Q: The target is a nucleotide pyrophosphohydrolase from the TACK group: MHLEDIQKDIYEIYIHHDRRRGIDKTLEWFLTEVYELYIAIKYGGDIGEEASDVIAWLLSLCNLYGINIEIEFKRKYGNKCPKCDSKPCTCEYRPEPNKKVVIVRIQ

The starting antibody Fv, with heavy (HC) and light (LC) chains each numbered sequentially, is: VH: EVKLVESEGGLVQPGSSMKFSCTASGFTFSYFFMAWVRQVPGKGLEWVANINNFWGVADYLDSLKSRFIISRDNAKNILYLQMSSLKSEDTATYYCARINHDFDFEYWGQGTTLTVSS VL: DIVMTQSQKFMSTSVGDRVSVTCKASQNIDSNLAWYQQKPGQSPKALIYSASNRFSGVPDRFTGSGSGTDFTLTINNVQSEDLAYFCQQNYDVPYTFGGGTKLEIK

A model of the two together, with the target as the first chain:
Amino acid sequence: MHLEDIQKDIYEIYIHHDRRRGIDKTLEWFLTEVYELYIAIKYGGDIGEEASDVIAWLLSLCNLYGINIEIEFKRKYGNKCPKCDSKPCTCEYRPEPNKKVVIVRIQ
Amino acid sequence: EVKLVESEGGLVQPGSSMKFSCTASGFTFSYFFMAWVRQVPGKGLEWVANINNFWGVADYLDSLKSRFIISRDNAKNILYLQMSSLKSEDTATYYCARINHDFDFEYWGQGTTLTVSS
Amino acid sequence: DIVMTQSQKFMSTSVGDRVSVTCKASQNIDSNLAWYQQKPGQSPKALIYSASNRFSGVPDRFTGSGSGTDFTLTINNVQSEDLAYFCQQNYDVPYTFGGGTKLEIK
Repeated sequence: MHLEDIQKDIYEIYIHHDRRRGIDKTLEWFLTEVYELYIAIKYGGDIGEEASDVIAWLLSLCNLYGINIEIEFKRKYGNKCPKCDSKPCTCEYRPEPNKKVVIVRIQ
Repeated sequence: EVKLVESEGGLVQPGSSMKFSCTASGFTFSYFFMAWVRQVPGKGLEWVANINNFWGVADYLDSLKSRFIISRDNAKNILYLQMSSLKSEDTATYYCARINHDFDFEYWGQGTTLTVSS
Repeated sequence: DIVMTQSQKFMSTSVGDRVSVTCKASQNIDSNLAWYQQKPGQSPKALIYSASNRFSGVPDRFTGSGSGTDFTLTINNVQSEDLAYFCQQNYDVPYTFGGGTKLEIK
């Protein structure tokens, strides 16, 4: 099964809801599922289920934007690092992400 | 500049077939859903069909789905409407429209007129 | 099918007036409503999306309001052209349009 096939399945299942919801609300849902994955990792839960939900909502966003994610992924990565063209990657090790700290209030 | 240009219309007899094309320019055609909307004289606007940008998955007005086929050629930037078994009630001005990412008909072609009369 | 009703088929008005064009949906459509303007012999022009947002380049004399089933397009400072205005829902397939409201300028 190709990534495009999964994306098409998500389109056929959810496009009518995603269309009604629109871009802003679909993005909001995606972010909440990323947070649910974070909770599953940090505090316990079904990581496989939450990861699958994250992918499903990402594919919904791609469907609204008309992006074929398999094509875009292969164009960027092509079975090698996009910066150094190597597998394995030979770029300099960077342990830290960008230094952005978000303070969150949950209700 | 976004442009949508429909092919020439015509006068046909009932039971005939006809195919409209719409040539798109000024945007990346393969990123957008496209639609056909028709305007019946004196009755207003009616959505006919839409088609997604990549897989060719289409939605149709139920009463038309057995006779009308929407299609697209992303390499040539052309949207099509194939119409068969034409009836007098299909007489209308047909518009090509680009669907934006919030599913509004933001850009419209100039329209092309089909007359179905004996 | 969701029926869009514009009960005002025809309105007489004068240049500079404020007019309100109404549109009623047969069921709740949230804010999934657009407004279009059409000049005689021309294709529709998009004015408002999501009930209240102007498309780029649309003058601020056009204001959309409402949600649910009752929607209004308010036109301030009416210009000297005969124009028609249509509402359209994109909540559910089939996408449906109102019958239109034509302004006649005196």

A: All structures and binding effects here are predicted from modelled interfaces, not measured.

Q: Is the first round's mutation, HC F54I, predicted to enhance binding?

A: Yes, and the variant becomes the template, the best design so far and the base for further mutations. Either side chain at this CDR-H2 position rests against target N68. Elsewhere, LC D92 gains a salt bridge to target R19 and HC W55 loses contact with target N63, so the benefit may be indirect.

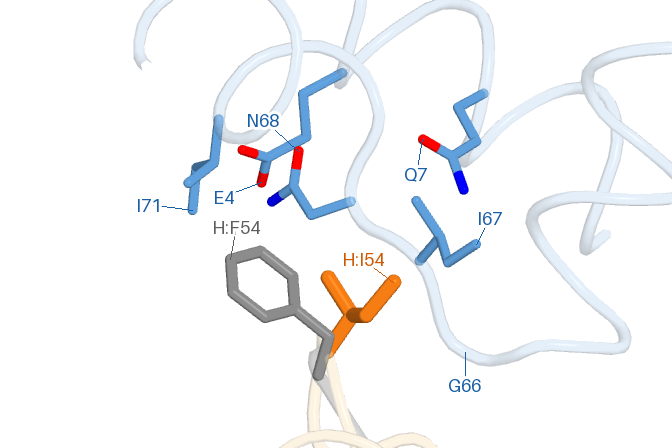
HC F54I near target G66, I67 and N68, with the old side chain gray, the new one orange and target residues blue. In every panel, a dashed line is a polar contact in that particular model; the description keeps to bonds found in a majority of the models.

Q: Would the antibody be expected to bind better or worse after LC D92E?

A: Neither, it should be similar, so the template stays. In CDR-L3, aspartate pairs with target R19 and R20, while glutamate pairs only with R20. HC D59 picks up a salt bridge to R19, which may compensate.

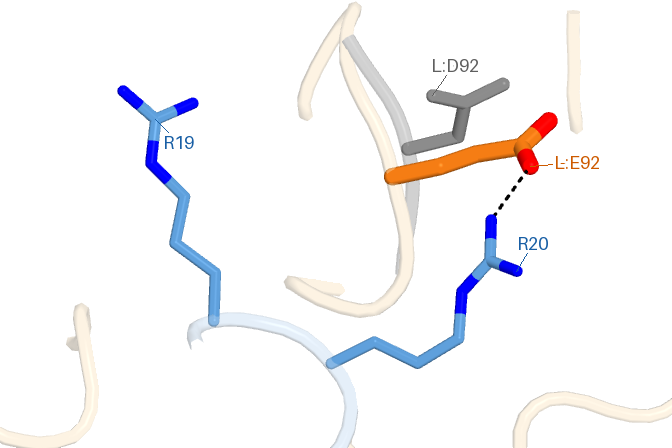
LC D92E beside target R19 and R20.

Q: What do LC N90T and Y95D do to the modelled strength of the complex?

A: They strengthen it, and both enter the template. LC 90 goes from grazing target R19 to hydrogen bonding with it through the antibody's backbone, and LC 95 trades packing on R19 for a salt bridge. An acid suits that positive side chain, though neither mutation is tested alone. The gain comes despite losing the LC D92 bridge to R19 and the hydrogen bonds from LC Y91 to target R20 and HC D102 to target I23.

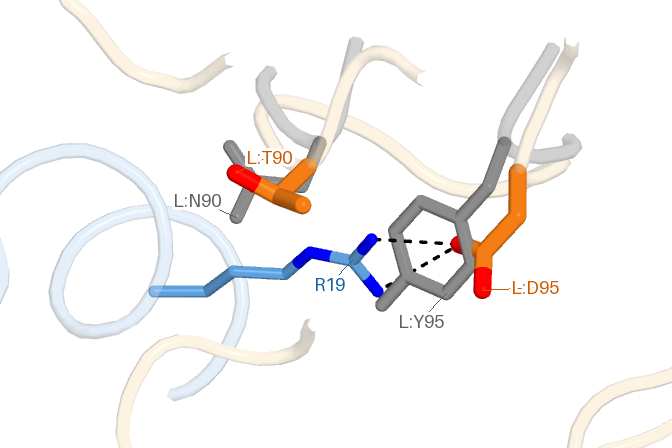
LC Y95D and N90T around target R19.

Q: Is combining HC N50Y, H101F and F103Y with LC Y91N harmful or helpful?

A: Harmful, the predictions suggest, so the template stands. HC Y50 gains a hydrogen bond to target R19, and HC 103 still lies against that arginine. HC F101 touches target I23 and Y65 but cannot make histidine's hydrogen bond to the target L64 backbone, while LC N91 gives up tyrosine's packing on target R20. Those losses may outweigh the new bond.

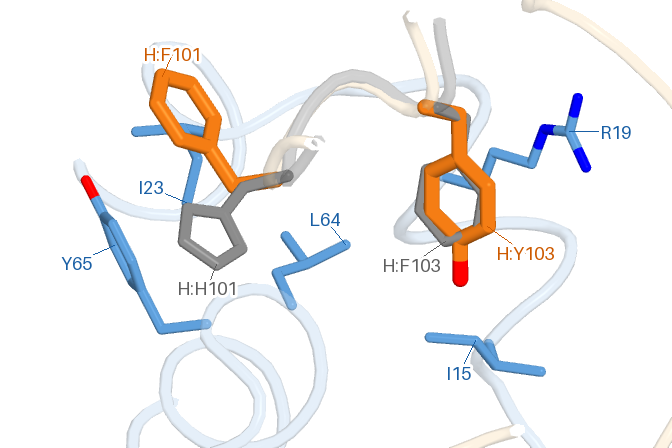
HC H101F and F103Y among target R19, I23, L64 and Y65.

Q: How does HC D102H fare against the target compared with the template?

A: About equally in the model, and it is not kept. This CDR-H3 aspartate has no stable contact; histidine leans on target I23, to no evident benefit.

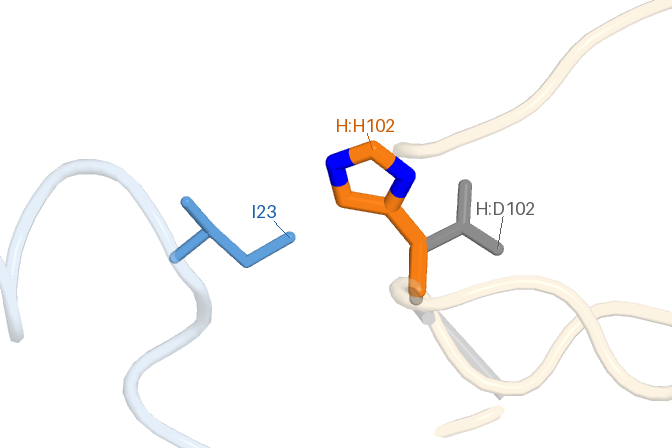
HC D102H next to target I23.

Q: Does HC F103G with LC T90S, Y91T and D95N enhance predicted binding?

A: No, it greatly reduces it. Target R19 loses the HC F103 ring, the LC T90 backbone hydrogen bond and the LC D95 salt bridge, and HC H101 loses its bond to target L64. LC 91 still contacts target R20. Dismantling the surroundings of R19 is a plausible cause, even though HC D59 forms a replacement bridge.

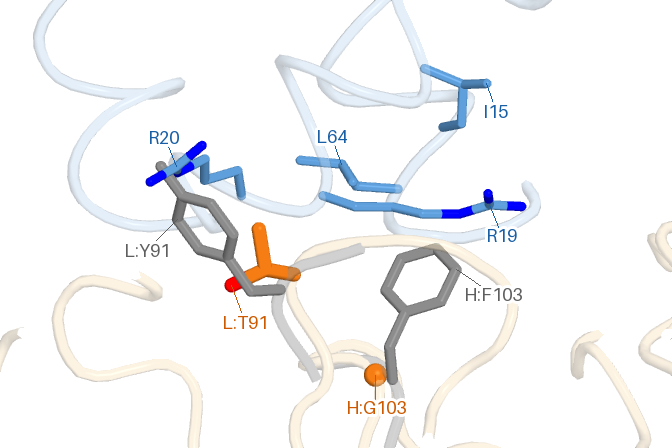
LC Y91T and HC F103G with target I15, R19, R20 and L64.

Q: Would binding be better or worse after HC Y31S, V57I and D102H with LC D92E?

A: Better, by prediction, and all four join the template. In CDR-H2, valine 57 touches only target Y11, whereas the larger isoleucine also reaches K8 and E12 along that helix. HC S31 and H102 only brush the target, and LC 92 keeps its bridge to target R20. HC D102H and LC D92E were each neutral alone, so the wider packing is an appealing explanation, but it cannot be separated from HC Y31S or a combined effect.

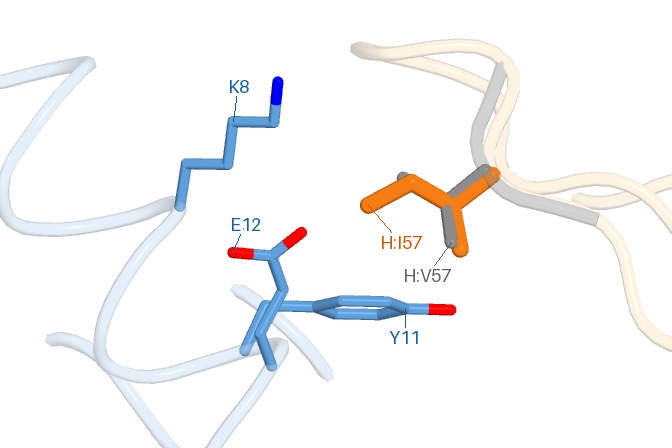
HC V57I against target K8, Y11 and E12.

Q: What do HC F33P, W55R and F103W with LC D30E do to the complex?

A: They are predicted to weaken it severely. HC W55 lies across target E4, Q7, K8 and Y11; arginine gains salt bridges to target E4 and D5 but abandons Q7 and Y11. HC P33 also loses Y11, HC W103 swaps target L64 for I15, and LC 30 stays peripheral. The new charge pairs seem unable to repay the lost packing, and proline may also distort CDR-H1.

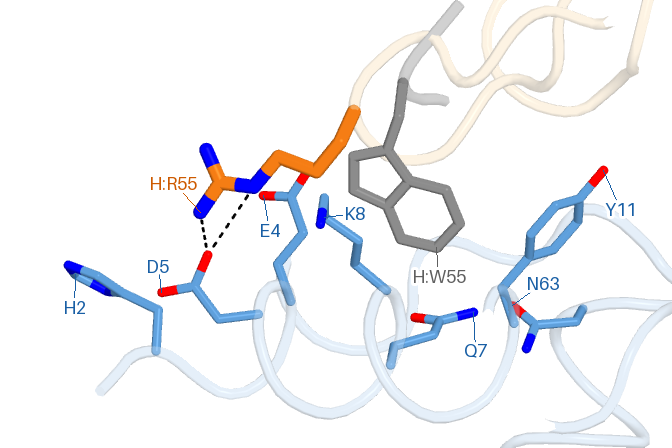
HC W55R with target E4, D5, Q7, K8 and Y11.

Q: Is HC F32Y harmful or helpful?

A: Neither, according to the model, so the template is unchanged. Neither ring at this CDR-H1 position makes a lasting contact with the target.

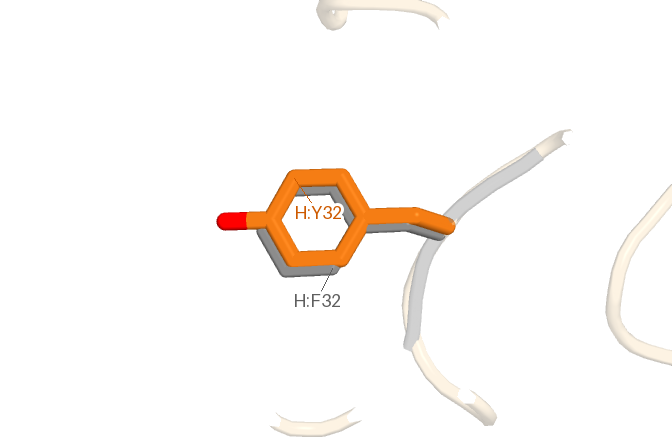
HC F32Y, with no target residue near enough to draw.

Q: How does the variant with HC W55E and F103D fare against the template?

A: Far worse in the prediction. No reliable bound arrangement emerges, so its contacts are unknown. Acids replace the rings that covered target E4, Q7, K8 and Y11, and target R19 and L64. Shedding that much nonpolar surface is probably costly, even with an arginine nearby.

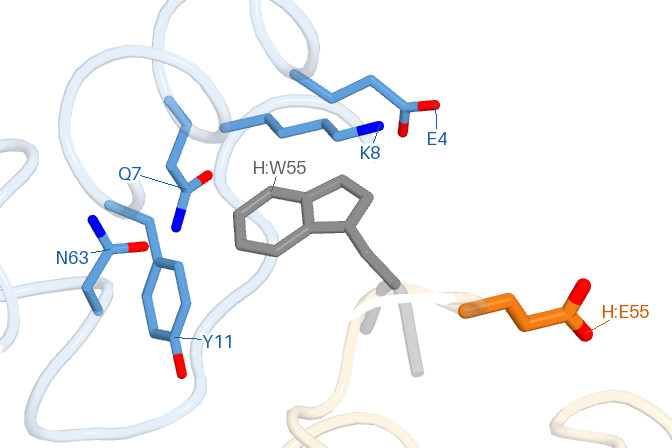
HC W55E with target E4, Q7, K8 and Y11.

Q: Do HC N52F, I57E and F103Y with LC T90L enhance computed binding?

A: No, they reduce it sharply. HC F52 adds target N63 and G66 to its Y11 contact, but HC E57 keeps only its Y11 packing and puts a negative charge beside target E12. HC Y103 loses target L64, and target R19 loses its bonds to both LC 90 and LC D95. Repulsion and the disrupted arginine site could each contribute.

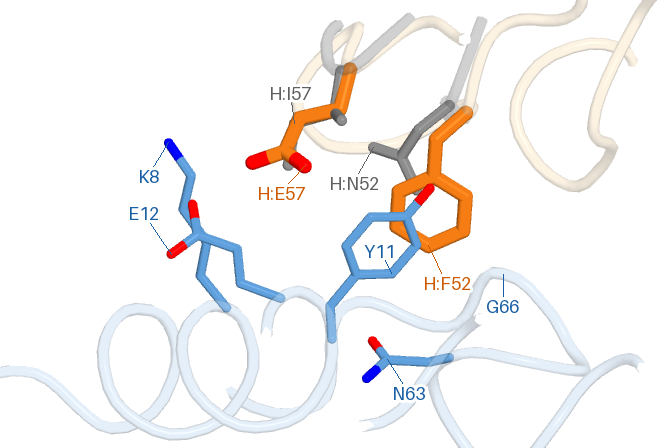
HC I57E and N52F near target K8, Y11, E12, N63 and G66.

Q: Would the antibody bind better or worse after HC W55N and F103L with LC N32S and D95Y?

A: Much worse, by prediction, and the model cannot place it on the target with any certainty. The round removes two packing rings, the acid paired with target R19 and the asparagine bonded to the target R20 backbone. Which loss matters most is unresolved.

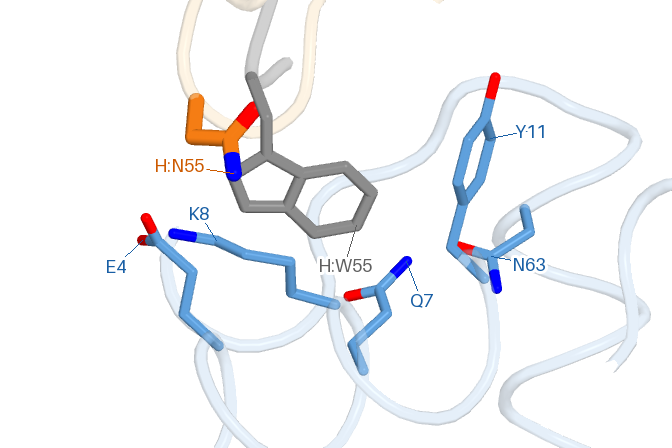
HC W55N with target E4, Q7, K8 and Y11.

Q: What does HC S31T do to the predicted strength of the complex?

A: Nothing notable, and serine stays. Both small side chains only skim target Y65 and G66.

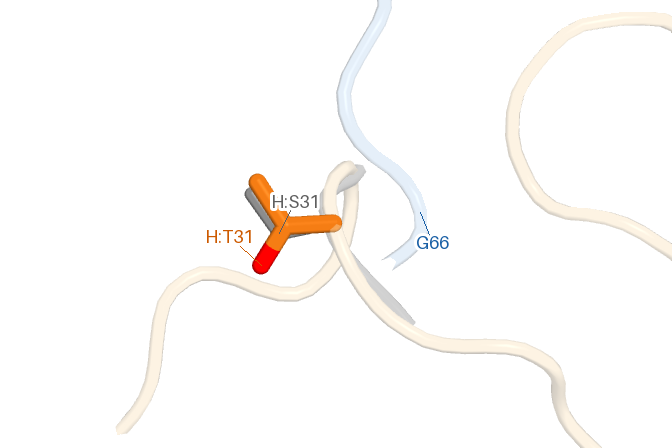
HC S31T near target G66.

Q: Is HC N52Q harmful or helpful?

A: Apparently neither in the model, so it is not adopted. The longer amide still sits on target Y11, and HC I57 slips off target K8 at no clear cost.

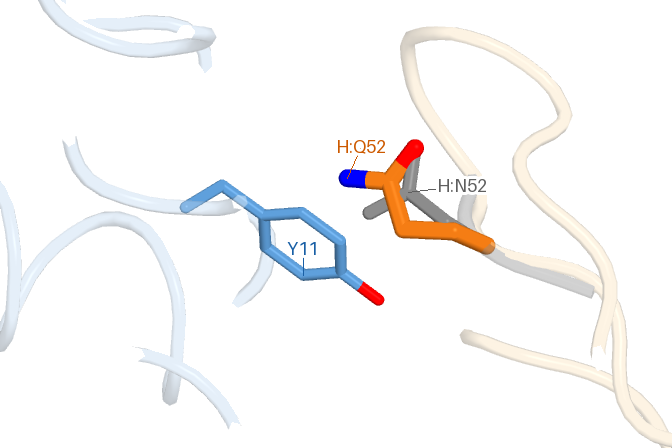
HC N52Q beside target Y11.

Q: How does HC F33D with W55F fare compared with the template?

A: It is predicted to fare about equally, so the template holds. HC D33 loses target Y11. HC F55 gives up target E4, including the hydrogen bond, but still covers Q7, K8 and Y11, while HC I54 gains target G66 and I67. This suggests that a ring at HC 55 matters more than its hydrogen bond.

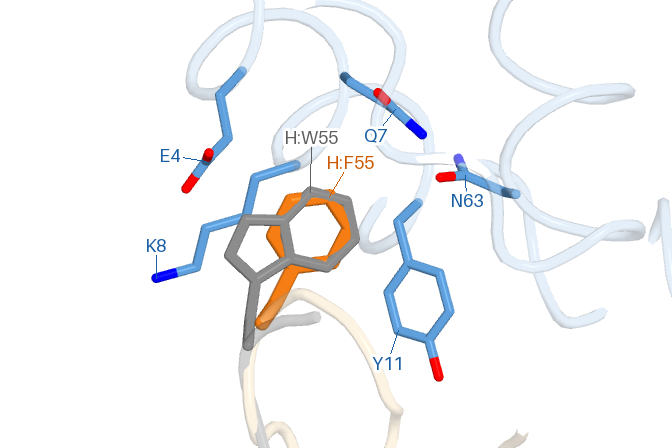
HC W55F with target E4, Q7, K8 and Y11.

Q: Which design is best overall?

A: The template from round seven, carrying HC Y31S, F54I, V57I and D102H with LC N90T, D92E and Y95D. It is predicted to bind far better than the start, with moderate confidence in its interface: VH: EVKLVESEGGLVQPGSSMKFSCTASGFTFSSFFMAWVRQVPGKGLEWVANINNIWGIADYLDSLKSRFIISRDNAKNILYLQMSSLKSEDTATYYCARINHHFDFEYWGQGTTLTVSS VL: DIVMTQSQKFMSTSVGDRVSVTCKASQNIDSNLAWYQQKPGQSPKALIYSASNRFSGVPDRFTGSGSGTDFTLTINNVQSEDLAYFCQQTYEVPDTFGGGTKLEIK

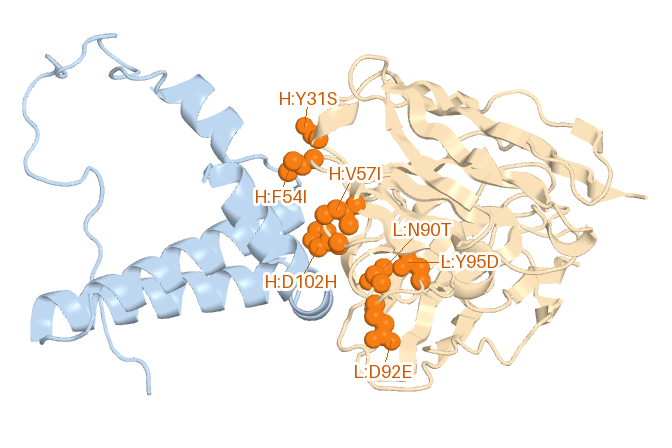
The final complex, with the target pale blue, the antibody pale orange and side chains that differ from the start as orange spheres.

Q: What does this target want from a binder?

A: Along the target helix from E4 to E12, the predictions favor nonpolar cover: an aromatic at HC 55 and isoleucine at HC 57. HC 52 accepts either amide against target Y11, and HC F33 appears replaceable, at least alongside HC W55F. Beside target N68, HC 54 does better as isoleucine than as phenylalanine, the only gain traced to a single mutation.

At target R19, they favor aspartate at LC 95, threonine at LC 90 and phenylalanine at HC 103. At target R20, they favor tyrosine at LC 91 and either acid at LC 92. The best design also keeps hydrogen bonds from HC H101 and LC N32 to the target backbone at L64 and R20.

They disfavor combinations that remove the ring at HC 55, strip partners from target R19 or put an acid beside target E12. Every variant that does worse also replaces HC F103, always with other mutations, so keeping it is prudent although its own contribution remains uncertain.